Researcher: The binder covers a patch of strands, loops and helix on a chalcone isomerase domain-containing protein from Marinifilaceae, where hydrophobic side chains lie beside lysines.

The target sequence is MKKTLIIFLLLSSFYGFSQTRVGGVEFPKELIIKDNHLQLKGAGTRVKLWMDMYAMGLYLSTDRKDADKIIIADESMGIRLEIISGLITSEKMEKATREGFKNATNGEMENIKQEIEDFISIFMGDIEKKDVFEFIYSPTIGTMVYKNGELKQAIRGLSFKQALFGIWLCNKPADKSLKEKLVN

The starting binder, a 66-residue minibinder, is MSRREEYEEFLERLFEGYKSDGPEIFEELDDDEMRVFIELLSSRKGPGYRRLRRDLERLFRRRAAQ

Computed backbone of the complex, before any changes:
Amino acid sequence: MKKTLIIFLLLSSFYGFSQTRVGGVEFPKELIIKDNHLQLKGAGTRVKLWMDMYAMGLYLSTDRKDADKIIIADESMGIRLEIISGLITSEKMEKATREGFKNATNGEMENIKQEIEDFISIFMGDIEKKDVFEFIYSPTIGTMVYKNGELKQAIRGLSFKQALFGIWLCNKPADKSLKEKLVN
Amino acid sequence: MSRREEYEEFLERLFEGYKSDGPEIFEELDDDEMRVFIELLSSRKGPGYRRLRRDLERLFRRRAAQ
């Protein structure tokens, strides 16, 4: 009886700390892609005028603290993004994403122009609350883009991965507070 | 929550920020958001809402003229 209670309390504590909750969204501590295990580095929300627009988690295969090193690293890593607000539209996401690529590359996007267009196409169509996007990079495949668990695109190239992750992690990020939460 | 209810909540947050920080908070608004807020404010009463609407309308017209 006492040992059963202790075991139950330990299990409850373990499950309670195995996830991170931000903006009402739960982020698992680990994502498994093929043979790689990605660990949650940090999670936060994109906020506009005190309203949560989406929640995001950054997942790494090697624990790194420096955003610039995360951007340049040719190793498995991922982003999980869940839409919180119904105010987000495909047009708004496309516009914000194009601005993010411009900032992440300092306007030098010629070598990845087609990859950017391929990526942007995943936002064509309706975006709804609770839609989940996952951008999973591996050196051998490139960036696998998932919507609600379904693979939509695989986009090759380290230069594209660096630009994509740079949207949130570069020195002119989409949201400075979110960047800090992602790399905590 | 419906999209209209989300815009009403967003408007209340905008009004609070406007009262404390002034119109510079509008930089994050896009044209669609400004148009919706201007419409929602048309039925709101009180000098605070009227000032907010006036400032939004000025910014909206300025962006349309560029």

Modeller: Every structure and binding effect here is computed, not measured.

Researcher: Binder F10 rests against target K48, L49, M51 and L87, while L14 grazes L49. Does F10Y+L14Y improve or spoil binding?

Modeller: It is predicted to spoil it. No reliable pose emerges; the added hydroxyls may suit this greasy patch poorly.

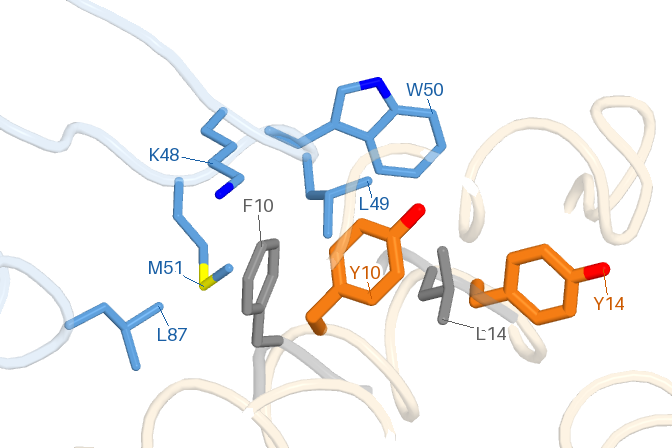
F10Y+L14Y near target K48, L49, W50, M51 and L87, with old side chains gray, new ones orange and target residues blue. In every panel, a dashed line is a polar contact in that particular model; some don't hold up in repeat predictions, and the text doesn't count them.

Researcher: E9 touches target M51, and E33 forms salt bridges with target K48 and K92. True or false: E9F+E33Q binds less tightly than the start.

Modeller: True, as predicted. Its placement is uncertain, perhaps because glutamine lacks the charge to pair with those lysines, though E9F may contribute.

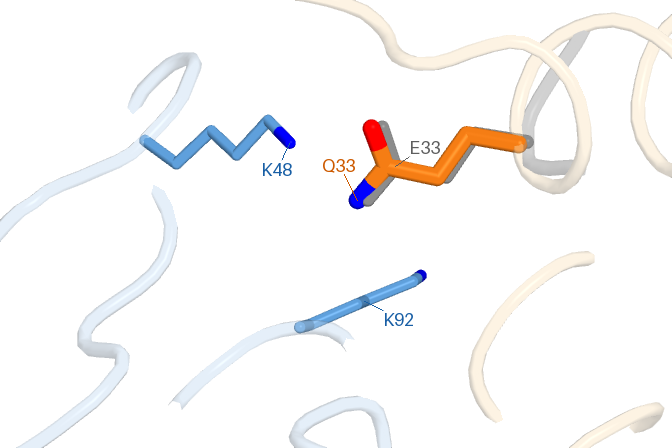
E33Q, overlaid on the earlier pose, near target K48 and K92.

Researcher: Would F10W, at the phenylalanine touching target K48, L49, M51 and L87, be worth keeping?

Modeller: Yes, predicted binding improves greatly, making this the current lead. W10 keeps those contacts, reaches target M53 and hydrogen-bonds to the L49 backbone. Its larger ring probably fills the site better while offering an NH donor. Binder R3 also gains contact with target L87, and L14 settles against L49 and W50.

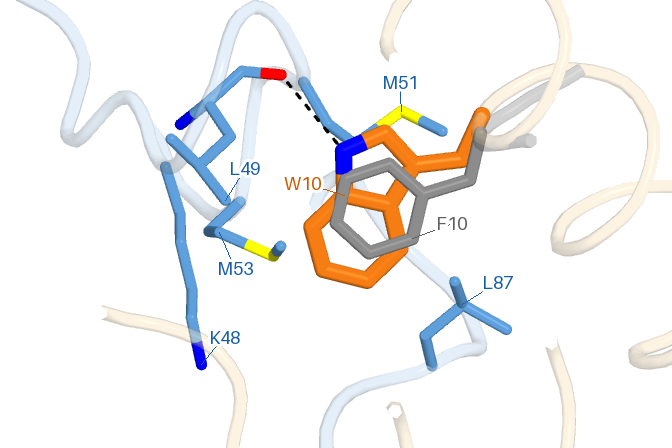
F10W among target K48, L49, M51, M53 and L87.

Researcher: Y7 lies against target L87, and I25 against target W50. Does Y7F+I25V help or hurt?

Modeller: It hurts predicted binding. Both contacts persist, so they don't explain the decline.

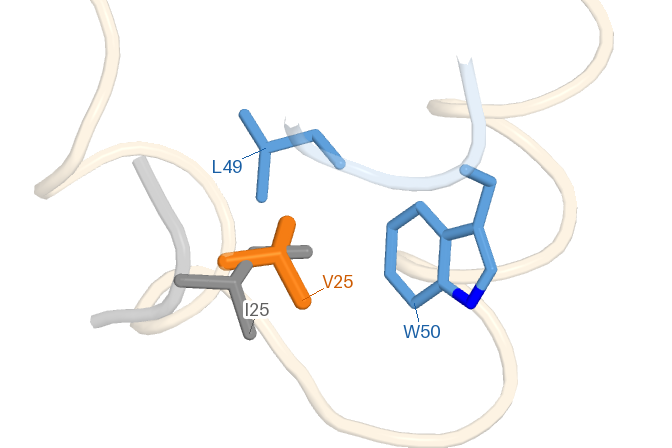
I25V beside target L49 and W50.

Researcher: R3 touches target L87, as does E6, which also hydrogen-bonds to target S85 and the G86 backbone. True or false: R3I+E6S weakens binding.

Modeller: True, in the model. I3 only brushes target G86 and L87, and S6 loses both hydrogen bonds, probably being too short. Binder E28 also loses its backbone bond to target K48.

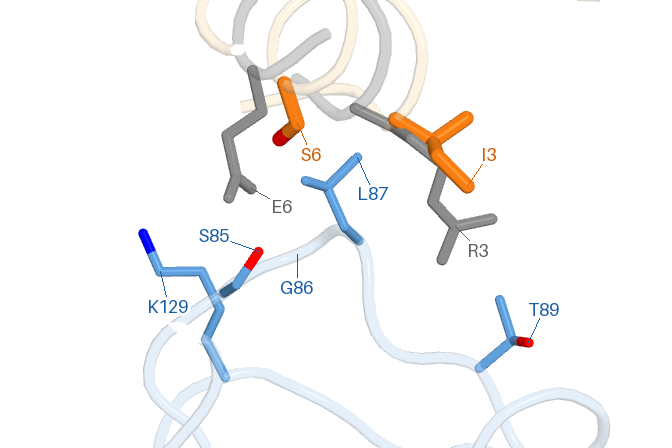
R3I+E6S near target S85, G86 and L87.

Researcher: Is E33N worth adopting, at the glutamate bridging target K48 and K92?

Modeller: No, predicted binding falls steeply. The shorter, neutral N33 offers just a hydrogen bond to K92. W10 loses contact with target K48 and M53, and E28 its bond to K48, suggesting the salt bridges steady the neighbouring interface.

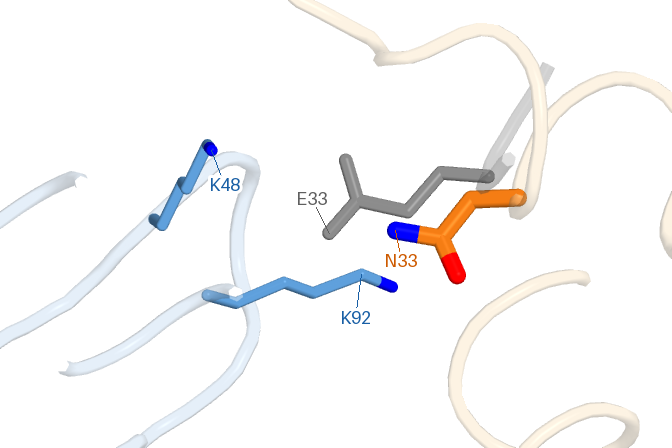
E33N with target K48 and K92.

Researcher: L29 touches target L49, and E33 pairs with the two target lysines. Does L29V+E33K improve or spoil binding?

Modeller: It spoils predicted binding badly, leaving no dependable pose. Repulsion between K33 and those lysines is plausible, though the smaller V29 may also matter.

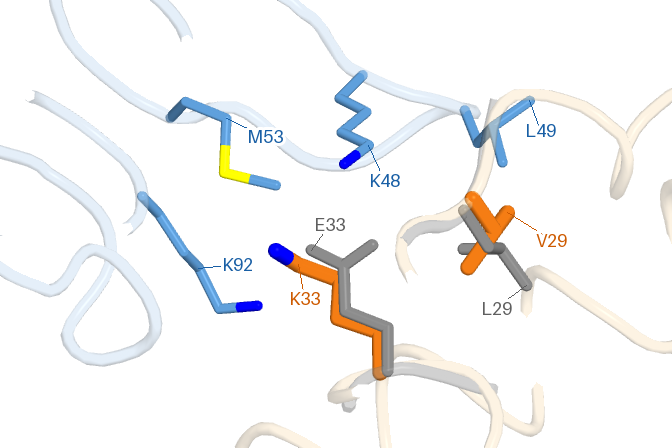
L29V+E33K, overlaid on the earlier pose, near target K48, L49, M53 and K92.

Researcher: D21 skims target W50. True or false: D21S binds less tightly than the current lead.

Modeller: False; predicted binding is roughly equal, and the lead stands. S21 makes no lasting target contact, so this position seems peripheral.

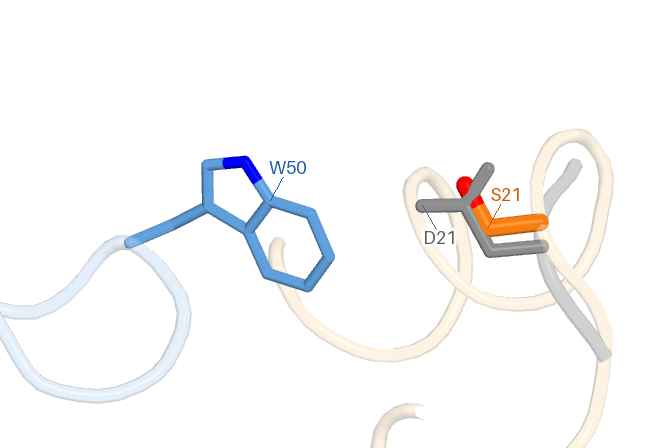
D21S near target W50.

Researcher: W10 spans target K48, L49, M51, M53 and L87, and G17 just reaches target W50. Would W10F+G17R be worth keeping?

Modeller: No, predicted binding drops sharply, without a settled pose. Phenylalanine gives up tryptophan's size and donor, but the start docks with it, so crowding by R17 may add to the loss.

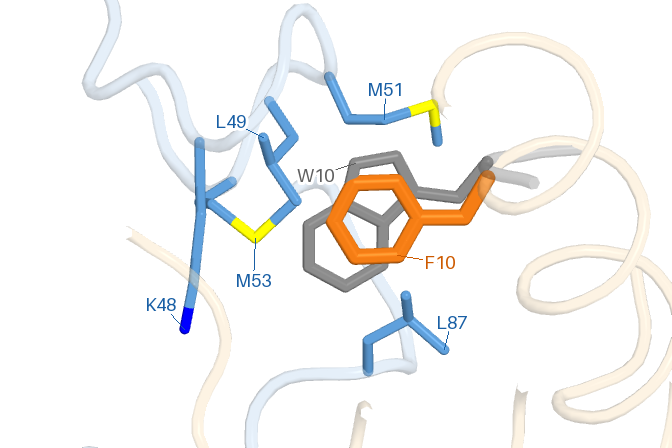
W10F among target K48, L49, M51, M53 and L87.

Researcher: R3 leans on target L87. Does R3K help or hurt?

Modeller: Neither, by prediction, so R3 stays. K3 touches L87 too, presumably through a similar hydrocarbon stem.

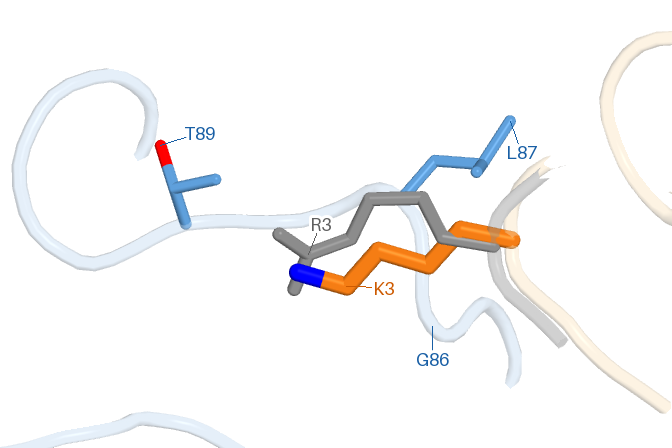
R3K near target G86 and L87.

Researcher: E6 hydrogen-bonds to target S85 and G86, and G17 lies at the edge of target W50. True or false: E6I+G17I weakens binding.

Modeller: True, and the predicted loss is large. No convincing pose remains. Isoleucine cannot make those hydrogen bonds, and position 17 may lack room for it.

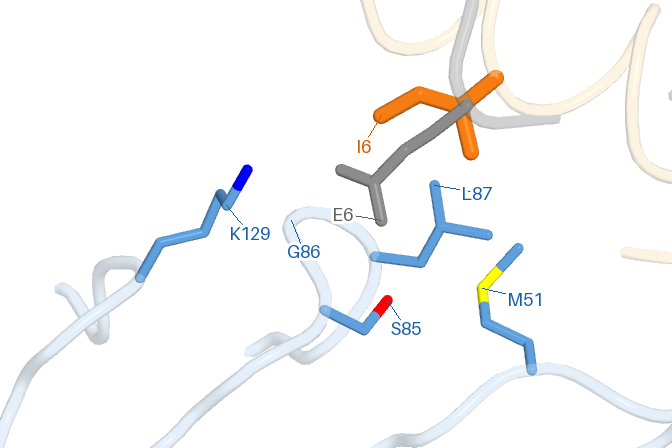
E6I near target S85, G86 and L87.

Researcher: Y7 contacts target L87, while R13 lies against target W50 and hydrogen-bonds to its backbone. Should we adopt Y7R+R13E?

Modeller: No, predicted binding is far weaker and the pose unresolved. Removing an aromatic ring and a hydrogen-bond donor could each be costly.

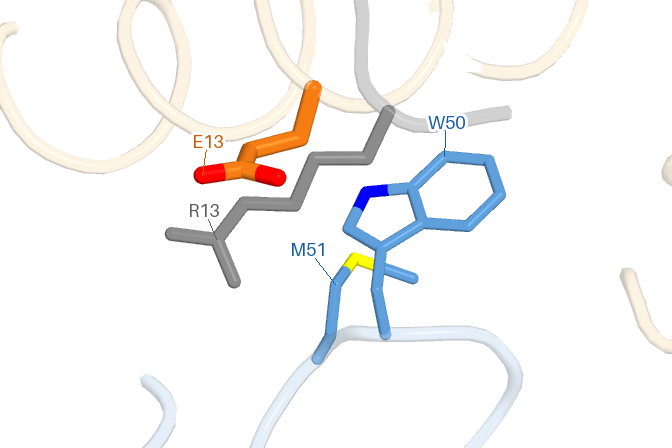
R13E beside target W50 and M51.

Researcher: R3 touches target L87, and L14 touches target L49 and W50. Does R3Q+L14I improve or spoil binding?

Modeller: It is predicted to improve it, and becomes the current lead. Q3 keeps the L87 contact and adds a hydrogen bond to the target G86 backbone, while I14 retains only L49. This pair alone cannot show which mutation helps.

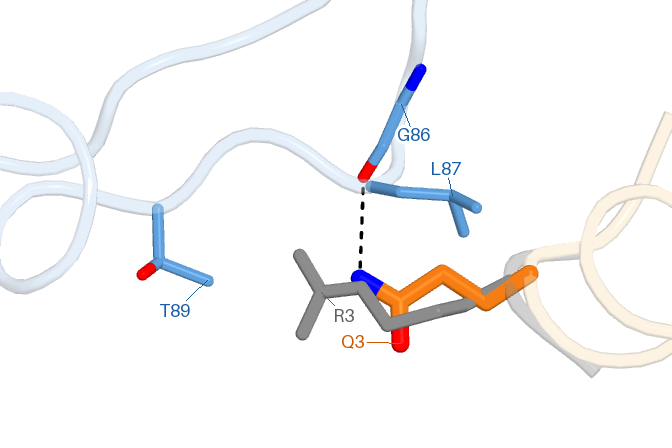
R3Q near target G86 and L87.

Researcher: R13 holds target W50 and its backbone, and I14 meets target L49. True or false: R13K+I14L binds less tightly.

Modeller: True, by prediction. Yet K13 keeps arginine's contacts and L14 regains W50, so the contacts leave the drop unexplained.

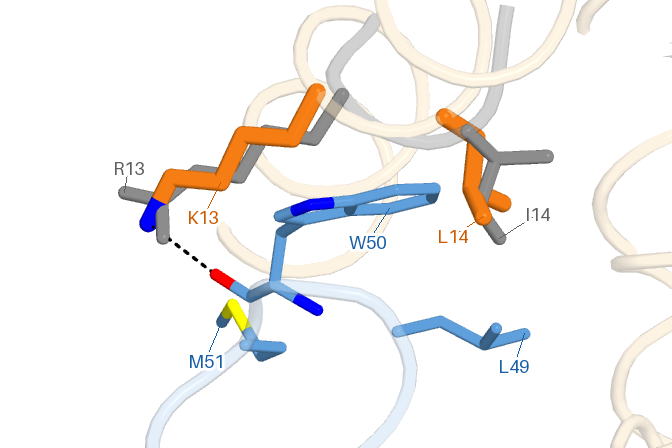
R13K+I14L near target L49, W50 and M51.

Researcher: Y7 rests on target L87, and D32 sits near the like-charged target E91. Is Y7F+D32E worth keeping?

Modeller: No, predicted binding declines greatly, with no trustworthy pose. A longer acid might worsen repulsion from E91, but Y7F could equally be responsible.

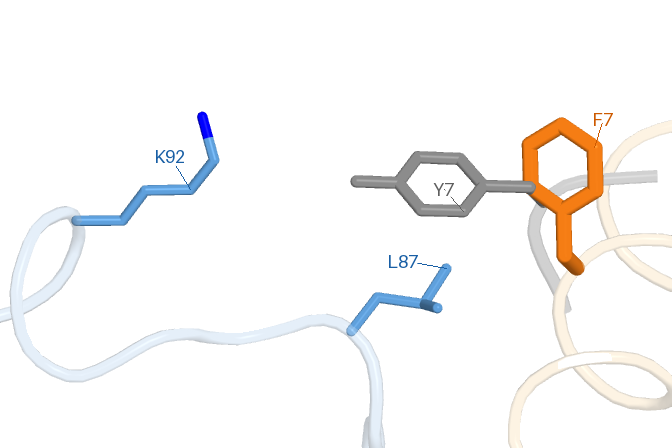
Y7F near target L87 and K92.

Researcher: Q3 bonds to the target G86 backbone and touches L87. Does Q3R help or hurt?

Modeller: Predicted binding barely moves, so Q3 stays. R3 makes both contacts, and binder E6 gains a salt bridge to target K129. Since arginine does about as well, the earlier gain probably comes mainly from L14I.

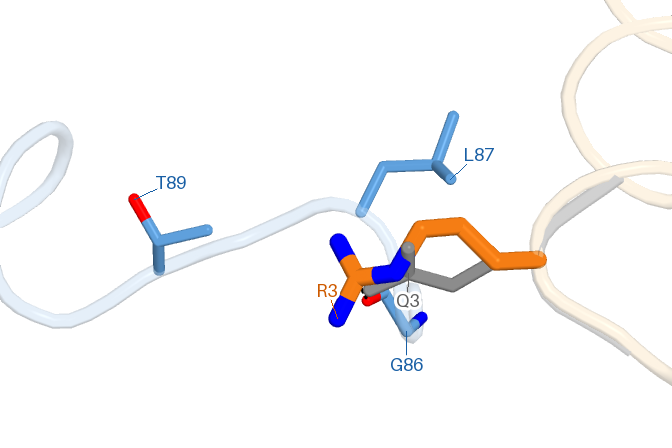
Q3R near target G86 and L87.

Researcher: True or false: Y7F alone, at the tyrosine against target L87, weakens binding.

Modeller: True, it is predicted to bind far less tightly, with no clear pose. The hydroxyl appears important in this lead, although it shows no hydrogen bond to the target that would explain why. Y7F could therefore account for the Y7F+D32E loss.

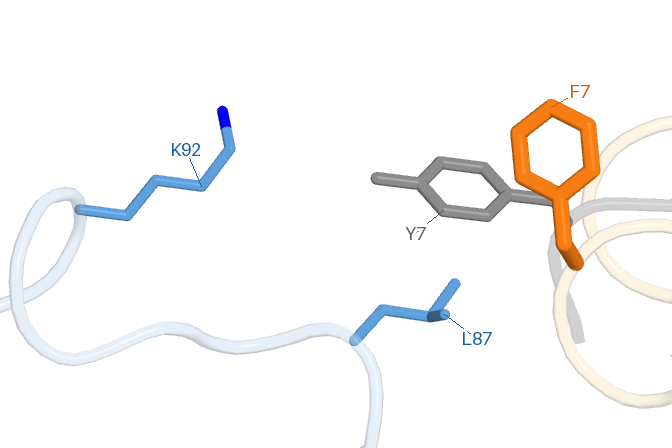
Y7F alone, with target L87 and K92.

Researcher: Q3 bonds to target G86, and E33 bridges target K48 and K92. Would Q3E+E33S be worth adopting?

Modeller: No, predicted binding falls a long way. E3 loses the G86 bond, probably for lack of a donor, and S33 scarcely reaches K92. W10 loses contact with target K48 and M53, as with E33N, which points toward the missing salt bridges.

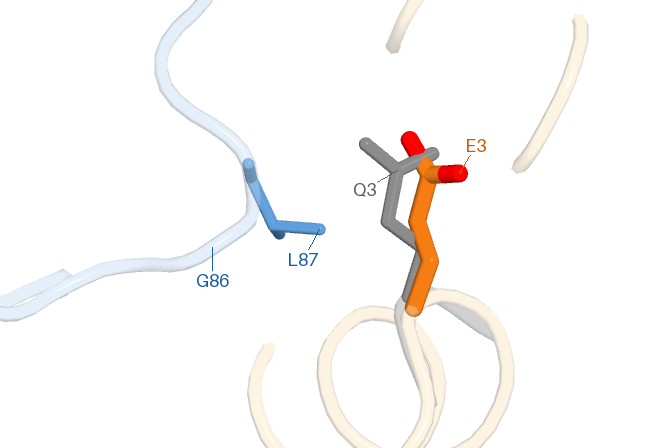
Q3E near target G86 and L87.

Researcher: Which design is best overall?

Modeller: The one carrying R3Q+F10W+L14I, which has a confidently modelled interface and far better predicted binding than the start.

Its sequence is MSQREEYEEWLERIFEGYKSDGPEIFEELDDDEMRVFIELLSSRKGPGYRRLRRDLERLFRRRAAQ

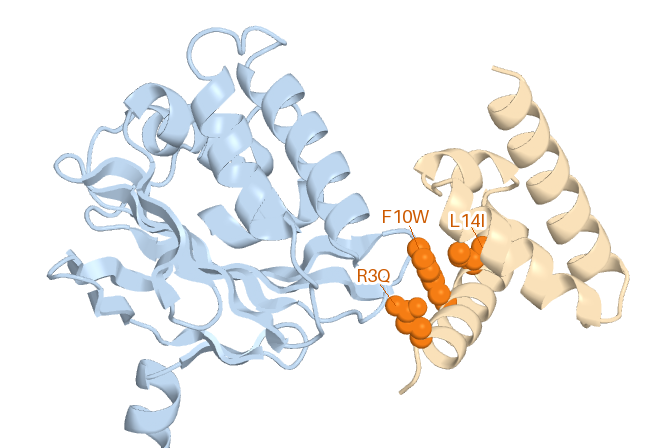
The final complex, with the target pale blue, the binder pale orange and side chains that differ from the start as orange spheres.

Researcher: What does this target want from a binder?

Modeller: The predictions favor tryptophan at binder position 10, covering the hydrophobic patch of target L49, M51, M53 and L87 and bonding to the K48 and L49 backbone. They also favor glutamate at 33, paired with target K48 and K92, tyrosine at 7 against L87, and probably isoleucine at 14 against L49. With less certainty, since they change only in pairs, they support E6 bonding to target S85 and G86, and R13 bonding to the W50 backbone.

Binder position 3 tolerates glutamine, arginine or lysine, and 21 tolerates serine. The predictions argue against neutral or positive residues at 33, phenylalanine at 7, smaller rings at 10 and, tentatively, bulky side chains at 17.